Fitting a nanobody to cytochrome c6

How does a protein grip a surface made largely of small and nonpolar side chains? The site studied here, on cytochrome c6 from Methylotuvimicrobium, consists of short helical stretches and loops bearing alanine, valine, methionine and proline, interspersed with polar residues. A binder must bury some of this surface without crowding it or cutting polar groups off from water.

The target sequence is: MSKSLKIALFSALSLTAVGVAQANDVFNKNCVACHAGGKNVMNPDKTLSSESLEKNGVNSLDAIKKLVSEGKSPMPGFASTLSKEEIESVSAYVLEQAKKGW

The starting binder is a nanobody (VHH) of 125 residues: QVQLQESGGGLVQAGGSLRLSCAASGRTVSDLNMGWFRKAPGKEREFVAAILPPNGMIYYADSVKGRFAFSRDNAKNTVYLQMNSLKPEDTAVYYCVAWLVVTAGENVLEIELYWGQGTQVTVSS

A model of the two together, with the target as the first chain:
Amino acid sequence: MSKSLKIALFSALSLTAVGVAQANDVFNKNCVACHAGGKNVMNPDKTLSSESLEKNGVNSLDAIKKLVSEGKSPMPGFASTLSKEEIESVSAYVLEQAKKGW
Amino acid sequence: QVQLQESGGGLVQAGGSLRLSCAASGRTVSDLNMGWFRKAPGKEREFVAAILPPNGMIYYADSVKGRFAFSRDNAKNTVYLQMNSLKPEDTAVYYCVAWLVVTAGENVLEIELYWGQGTQVTVSS
Repeated sequence: MSKSLKIALFSALSLTAVGVAQANDVFNKNCVACHAGGKNVMNPDKTLSSESLEKNGVNSLDAIKKLVSEGKSPMPGFASTLSKEEIESVSAYVLEQAKKGW
Repeated sequence: QVQLQESGGGLVQAGGSLRLSCAASGRTVSDLNMGWFRKAPGKEREFVAAILPPNGMIYYADSVKGRFAFSRDNAKNTVYLQMNSLKPEDTAVYYCVAWLVVTAGENVLEIELYWGQGTQVTVSS
């Protein structure tokens, strides 16, 4: 009886609380108009799906951070408008969502 | 539910200027993501410019930055694309586009896109 209560509640809450809430705020303010659901309104062939990220060579945290920082037309660079911590947070969010299938 | 009507296309010589208009109905332009795309023969459709609410941030493709200016007239429910220093490479059918992010609760379900019929711009050398 005691084992099922401890394991299920503790493990689920710890993993979901930390990364998702902060990354969602940056994404919702800066990215969602074009990238809602992992899509790409301005370039429909280059989505944020795992398959598309891998095909385009941006399937790592460092590659996504570089892309968000520098931009790639028509996507603007965010180095002057977001902090390094915000760029890392949203880049981790994109990579995590791509692994989940959005 | 959103209808878009472009106008202002035509033939212009290289170095010339043209202003495209896009009148919207069904929704207020200040509530829409609005943009311009273009399609040249034998090429894929490409992004030109967009304005995104609520901040009214304006985005340009690198190929048109500094030459094209996007503006919005809320009273006329119309957006404009002022095209200056036109080049033969700017020859295309220009489409006004509007889109919305559709959500259910916290989940993003889809992006709804609405396209105009297009207006031809031809830049002669």

Residues are numbered sequentially along each chain, not by an antibody scheme. All structures here are computed, as is every verdict on whether a mutation helps, harms or leaves binding alone; nothing is measured. Each mutant is built from the best design so far, the incumbent, and compared with it.

In the starting model, the binder's CDR3 loop lies against the target's Val32, Ala33, Ala36 and Val41, while CDR2 meets Ala33 and Pro76. From the binder's framework, Phe47 rests on the target's Met42 and Pro74, and Glu44 sits near the like-charged Asp45 of the target.

What happens when N33Y and L52Y are made together? The binder's Asn33, in CDR1, only grazes the target's Ala33, and its Leu52, in CDR2, packs against that same alanine. The mutant ranks far worse, and the starting design stays. No reliable binding pose emerges, so there are no new contacts to read. Two tyrosines may be too bulky for the space around the alanine, but this pair cannot show whether one or both are responsible.

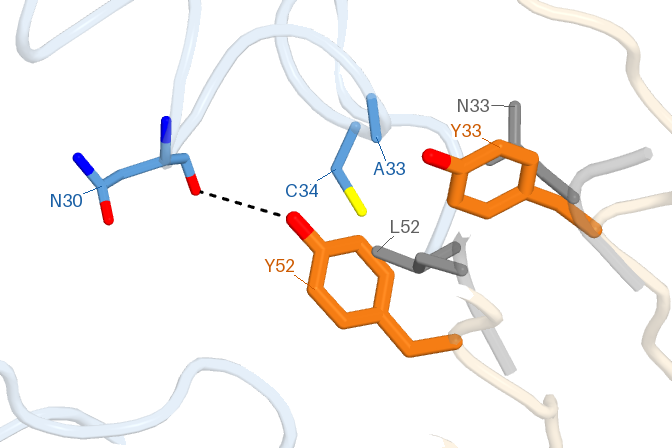
The L52Y and N33Y mutations near the target's Asn30, Ala33 and Cys34, with old side chains in gray, new ones in orange and target residues in blue. In every panel, a dashed line is a polar contact in that particular model; the discussion ignores those that don't recur across predictions.

How does Y59V fare in CDR2, where the binder's Tyr59 lies on the target's Pro76? The prediction is essentially unchanged, and the mutation is not adopted. Valine still touches Pro76 and also meets the target's Met42, while the binder's Leu52 picks up Met42 and its Met57 picks up Pro76. A smaller nonpolar side chain, helped by its neighbors, apparently covers this patch about as well as the ring.

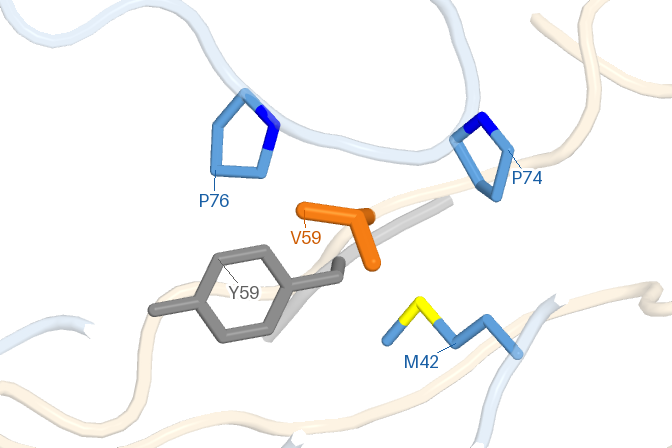
Y59V beside the target's Met42, Pro74 and Pro76.

What does I111F do in CDR3, where Ile111 sits against the target's Ala36 and Val41? The predicted effect is positive, and this mutant becomes the incumbent. Phe111 keeps those partners and extends to the target's Ala33, Cys34, His35 and Lys39, although the binder's Val108 loses touch with Ala36. The broad, flat ring probably fills space that isoleucine leaves open, burying more surface where the target's helix runs into a loop.

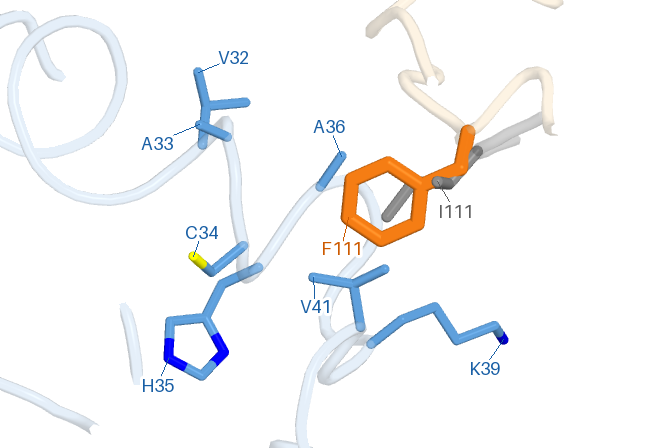
I111F among the target's Ala33, Cys34, His35, Ala36, Lys39 and Val41.

What comes of pairing L109A with L113I? Both positions are in CDR3, where Leu109 brushes the target's Asn28, Val32, Ala36 and Gly37, and Leu113 brushes its Val41. The mutant ranks about level with the incumbent and is set aside. Ala109 forms a backbone-to-backbone hydrogen bond with Gly37, while Ile113 makes no lasting contact with the target. Neither leucine seems to contribute much, or else the new bond offsets what is lost.

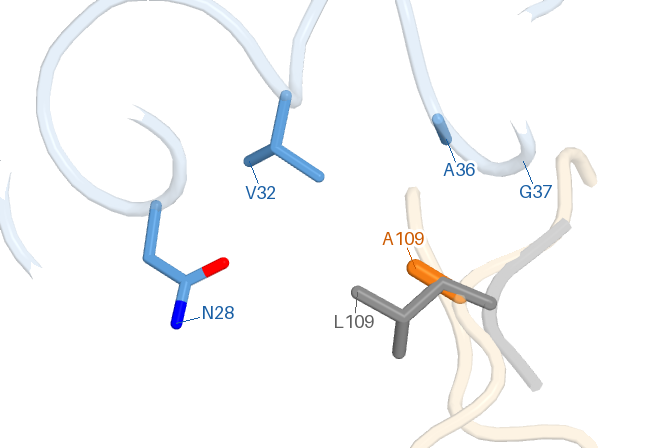
L109A with the target's Asn28, Val32, Ala36 and Gly37.

How does the interface respond to L52R with F111L? The binder's Leu52 rests on the target's Ala33, and Phe111 spans the stretch from Ala33 to Ala36 as well as Lys39 and Val41. The result is a large predicted loss, with no dependable pose, and the incumbent stands. Arginine brings a long, charged side chain to a nonpolar contact, and leucine gives up the ring's breadth. Either could be costly, and their effects cannot be separated here.

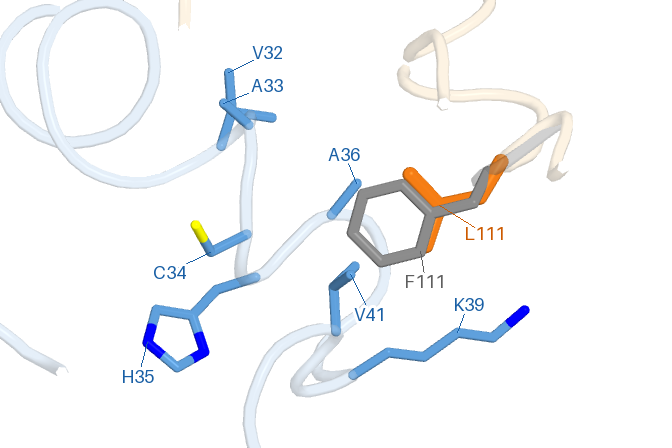
F111L by the target's Val32 through Ala36, Lys39 and Val41.

What is the effect of V101Y, at a CDR3 valine that nestles against the target's Val32 and Ala36? This mutant comes out far behind in the prediction and is dropped. The model finds no convincing placement for the binder. A likely explanation is that valine already fits closely against these small side chains, leaving no room for a tyrosine ring.

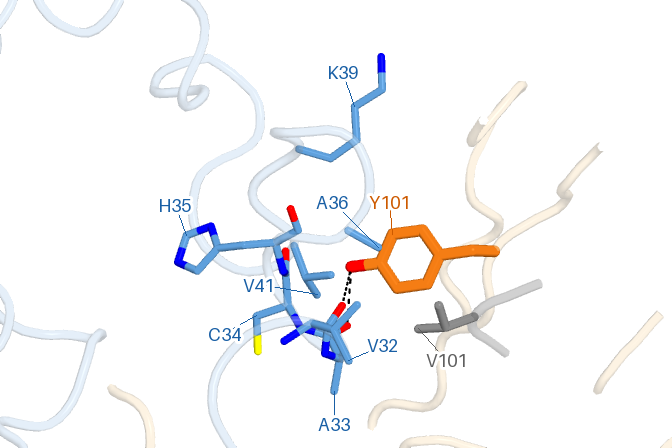
V101Y near the target's Val32, Ala33 and Ala36.

What follows from L52I together with F111G? Again the binder's Leu52 starts on the target's Ala33, and Phe111 on the patch between Ala33 and Val41. The mutant underperforms in silico, so the incumbent remains. Ile52 still packs against Ala33, but Gly111 has no stable contact. Elsewhere, the binder's Val101 reaches Ala33, its Val108 returns to Ala36, and its Glu110 forms a salt bridge with the target's Lys39. Losing the ring is the likelier cause, with these new contacts perhaps softening the cost, though the change at 52 may share the blame.

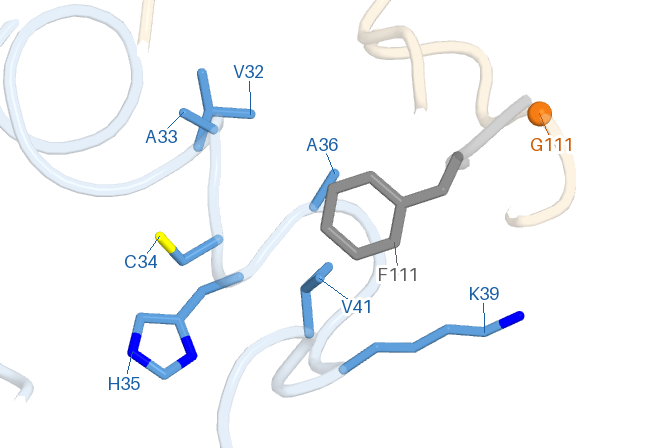
F111G with the target's Ala33 through Ala36, Lys39 and Val41.

Does P53L matter, given that Pro53 in CDR2 has no steady contact with the target? The predicted effect is neutral, and proline is retained. Leu53 just skims the target's Ala33, while the binder's Phe37 and Leu52 come to rest on the target's Met42. The new side chain probably buries too little to make a difference.

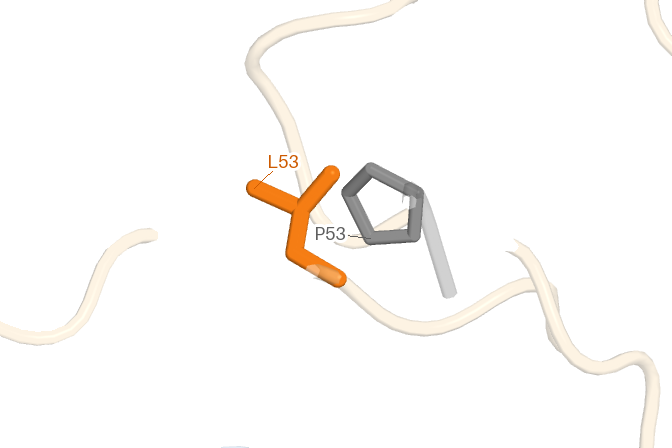
P53L, with no target residue close enough to be drawn.

What does N33Y do by itself, replacing the CDR1 asparagine that lightly touches the target's Ala33? It ranks far worse than the incumbent and is discarded. Yet Tyr33 does pack against that alanine, and the binder's Phe37 gains a contact with the target's Met42. The contacts do not explain the loss. The result does suggest that N33Y could account for much of the earlier loss with L52Y, and it shows that extra contacts need not improve a design.

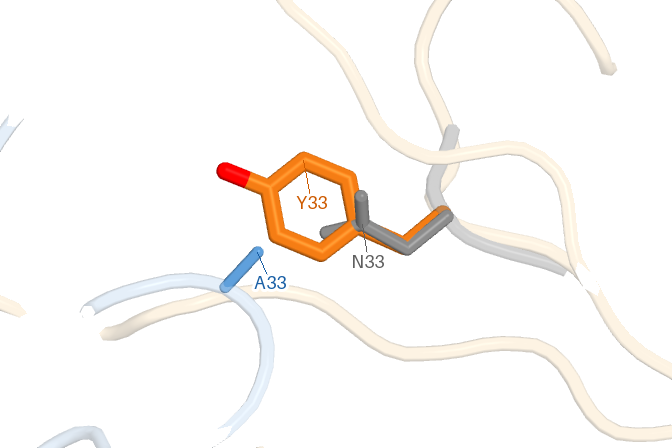
The binder's N33Y mutation next to the target's Ala33.

Where does W99L leave the design? Trp99, in CDR3, hydrogen-bonds to the backbone of the target's Ala33 and lies against its Val41. The predicted effect is strongly negative, no trustworthy pose is found, and tryptophan stays. Its indole ring offers both a wide nonpolar face and an NH donor. Leucine is smaller and has no side-chain donor, so it probably fails to replace either role.

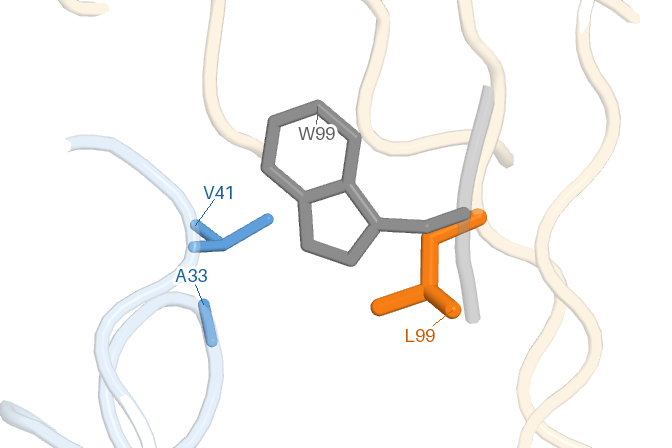
W99L, laid onto the earlier design's pose, with the target's Ala33 and Val41.

How does L109F perform alongside L113I? As before, the binder's Leu109 has only glancing contact with the target's Asn28, Val32, Ala36 and Gly37, and Leu113 with its Val41. This mutant comes out ahead in the prediction, and both mutations pass into the new incumbent. Phe109 packs against Asn28 and Val32 and makes the backbone hydrogen bond to Gly37, while Ile113 stays clear of the target. The earlier L109A mutant has the same isoleucine and the same hydrogen bond without any gain. That comparison points to the phenylalanine ring, which presumably covers helix surface beyond alanine's reach.

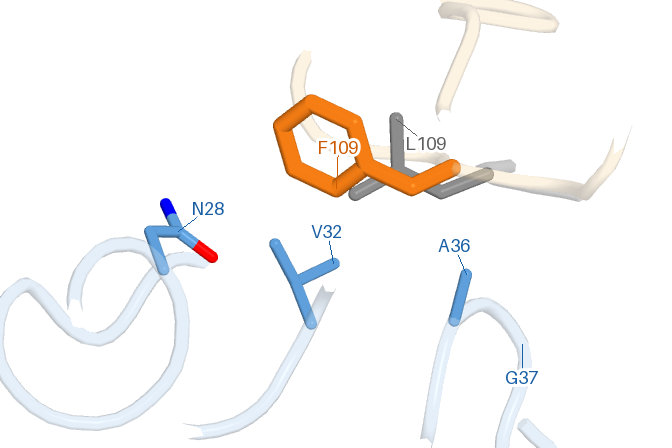
L109F beside the target's Asn28, Val32, Ala36 and Gly37.

What results from combining Y59N and V101L? In the incumbent, the binder's Tyr59 covers the target's Met42, Pro74 and Pro76, and Val101 meets its Val32 and Ala36. The mutant underperforms badly in silico and is not kept. Asn59 hydrogen-bonds to the backbone of Pro74 and Leu101 retains valine's partners, but the whole binder shifts. Its Phe37 and Trp99 gain contact with Met42, while Phe109 comes off Asn28 and Val32, and its Asp62 loses a hydrogen bond to the target's Ser73. The longer leucine may push the binder out of position, or asparagine may remove a nonpolar support; the pair does not tell us which.

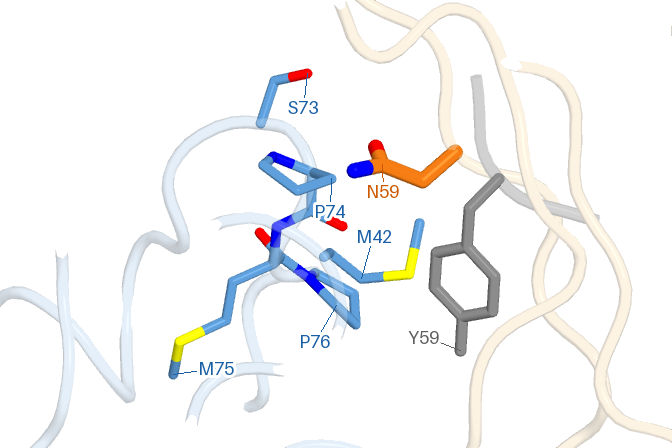
Y59N with the target's Met42 and Ser73 through Pro76.

What about Y59H alone, at the tyrosine lying over the target's Met42, Pro74 and Pro76? It gives a predicted loss, and the incumbent holds. His59 hydrogen-bonds to the backbone of Pro74 and still packs against Pro76, but no longer against Met42. A hydrogen bond seems a poor exchange for nonpolar cover here, perhaps because a polar side chain must shed water to make it.

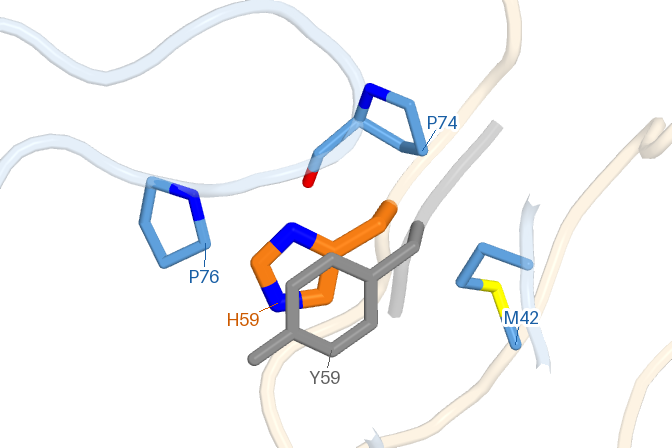
Y59H near the target's Met42, Pro74 and Pro76.

How does Y59V behave in the present incumbent, where Tyr59 has that same methionine and those prolines as partners? Once more the ranking hardly moves, and tyrosine is kept. Val59 packs against the target's Met42, as does the binder's Phe37, and the binder's Met57 takes up Pro76. Read alongside histidine, this suggests that nonpolar contact matters more at 59 than having a ring.

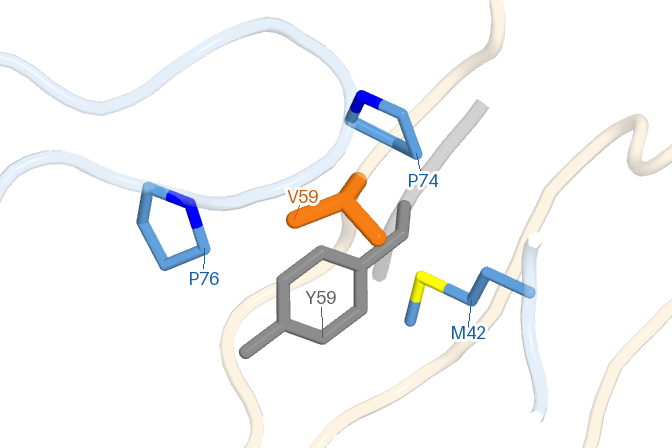
Y59V by the target's Met42, Pro74 and Pro76.

What does P54F bring to CDR2, where Pro54 makes no consistent contact with the target? The mutant outperforms the incumbent in silico and replaces it. Phe54 lies against the target's Lys29, Asn30 and Ala33, and the binder's Leu52 gains contact with the target's Met42. The ring probably extends the interface along the helix, since even lysine and asparagine offer carbon surface to pack against. Removing proline may also let the loop adjust.

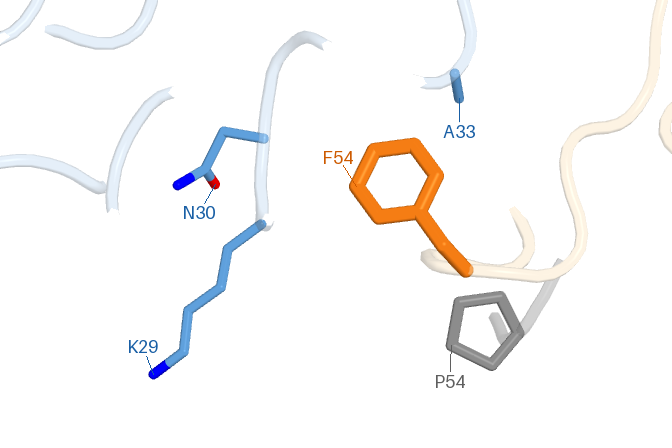
P54F with the target's Lys29, Asn30 and Ala33.

How does V101E affect the design, now that the binder's Val101 touches the target's Val32, Ala33 and Ala36? The predicted loss is large, and valine stays. Glu101 still meets Val32 and Ala33 but loses Ala36. These nonpolar neighbors offer no partner for a carboxylate, so burying it is likely to be costly. Both single substitutions at 101 are consistent with a snug, nonpolar space.

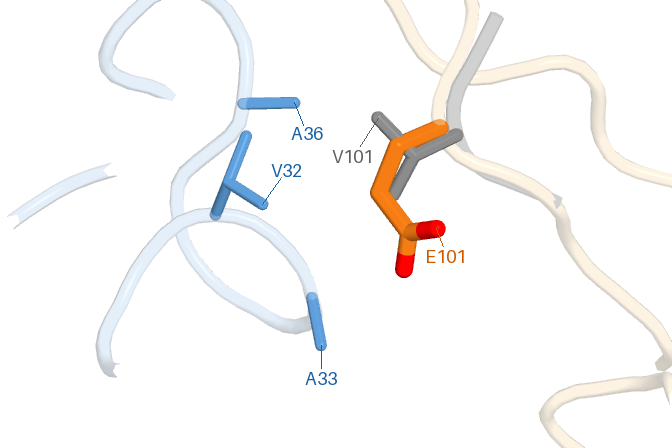
V101E among the target's Val32, Ala33 and Ala36.

What happens with F54M and F109V together? The binder's Phe54 rests on the target's Lys29, Asn30 and Ala33, while Phe109 packs against Asn28, Val32 and Ala36 and bonds through its backbone to Gly37. The mutant ranks far worse and is passed over. Met54 keeps only Lys29, Val109 has no stable contact, and the pose moves. The binder's Leu52 also leaves the target's Met42, and Phe111 leaves Ala33 and Cys34. The rings may brace the binder against the helix, although the loss cannot be divided between them.

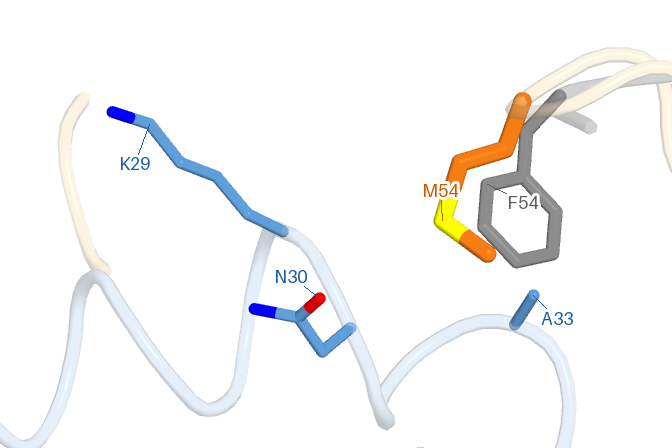
F54M beside the target's Lys29, Asn30 and Ala33.

The best design overall carries P54F, L109F, I111F and L113I. It ranks far better than the start, and its interface is predicted with confidence.

Its sequence is: QVQLQESGGGLVQAGGSLRLSCAASGRTVSDLNMGWFRKAPGKEREFVAAILPFNGMIYYADSVKGRFAFSRDNAKNTVYLQMNSLKPEDTAVYYCVAWLVVTAGENVFEFEIYWGQGTQVTVSS

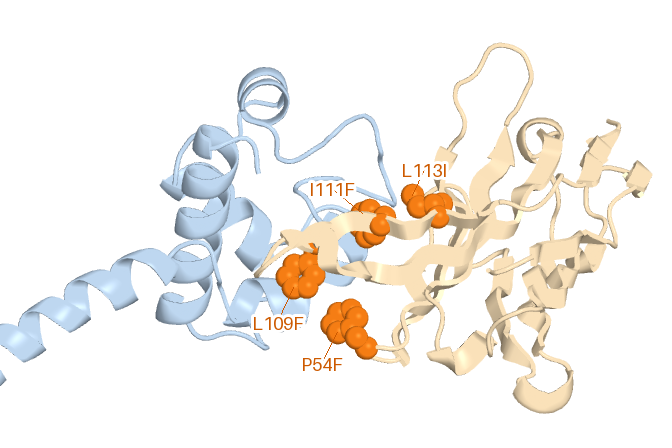
The final complex, with the target in pale blue, the binder in pale orange and the side chains that differ from the start as orange spheres.

What, then, does this target want? The predictions favor broad aromatic side chains where there is uncovered surface within reach: the binder's Phe111 over the target's Ala33 to Ala36, Lys39 and Val41, Phe109 on Asn28, Val32 and Ala36, and Phe54 on Lys29, Asn30 and Ala33. Between them, the binder does best with Trp99, which combines packing with a hydrogen bond to the target's backbone, and a compact, nonpolar Val101.

Around the target's Met42, Pro74 and Pro76, the modelled interface relies on nonpolar cover from the binder's Phe47, Leu52 and either tyrosine or valine at 59, with its Asp62 bonded to the target's Ser73 nearby. The changes tried at binder positions 53 and 113 show no clear benefit. The predictions argue against tyrosine at binder position 33, a ring or a negative charge at 101, leucine at 99, trading packing for a hydrogen bond at 59, and combinations that strip away the phenylalanines.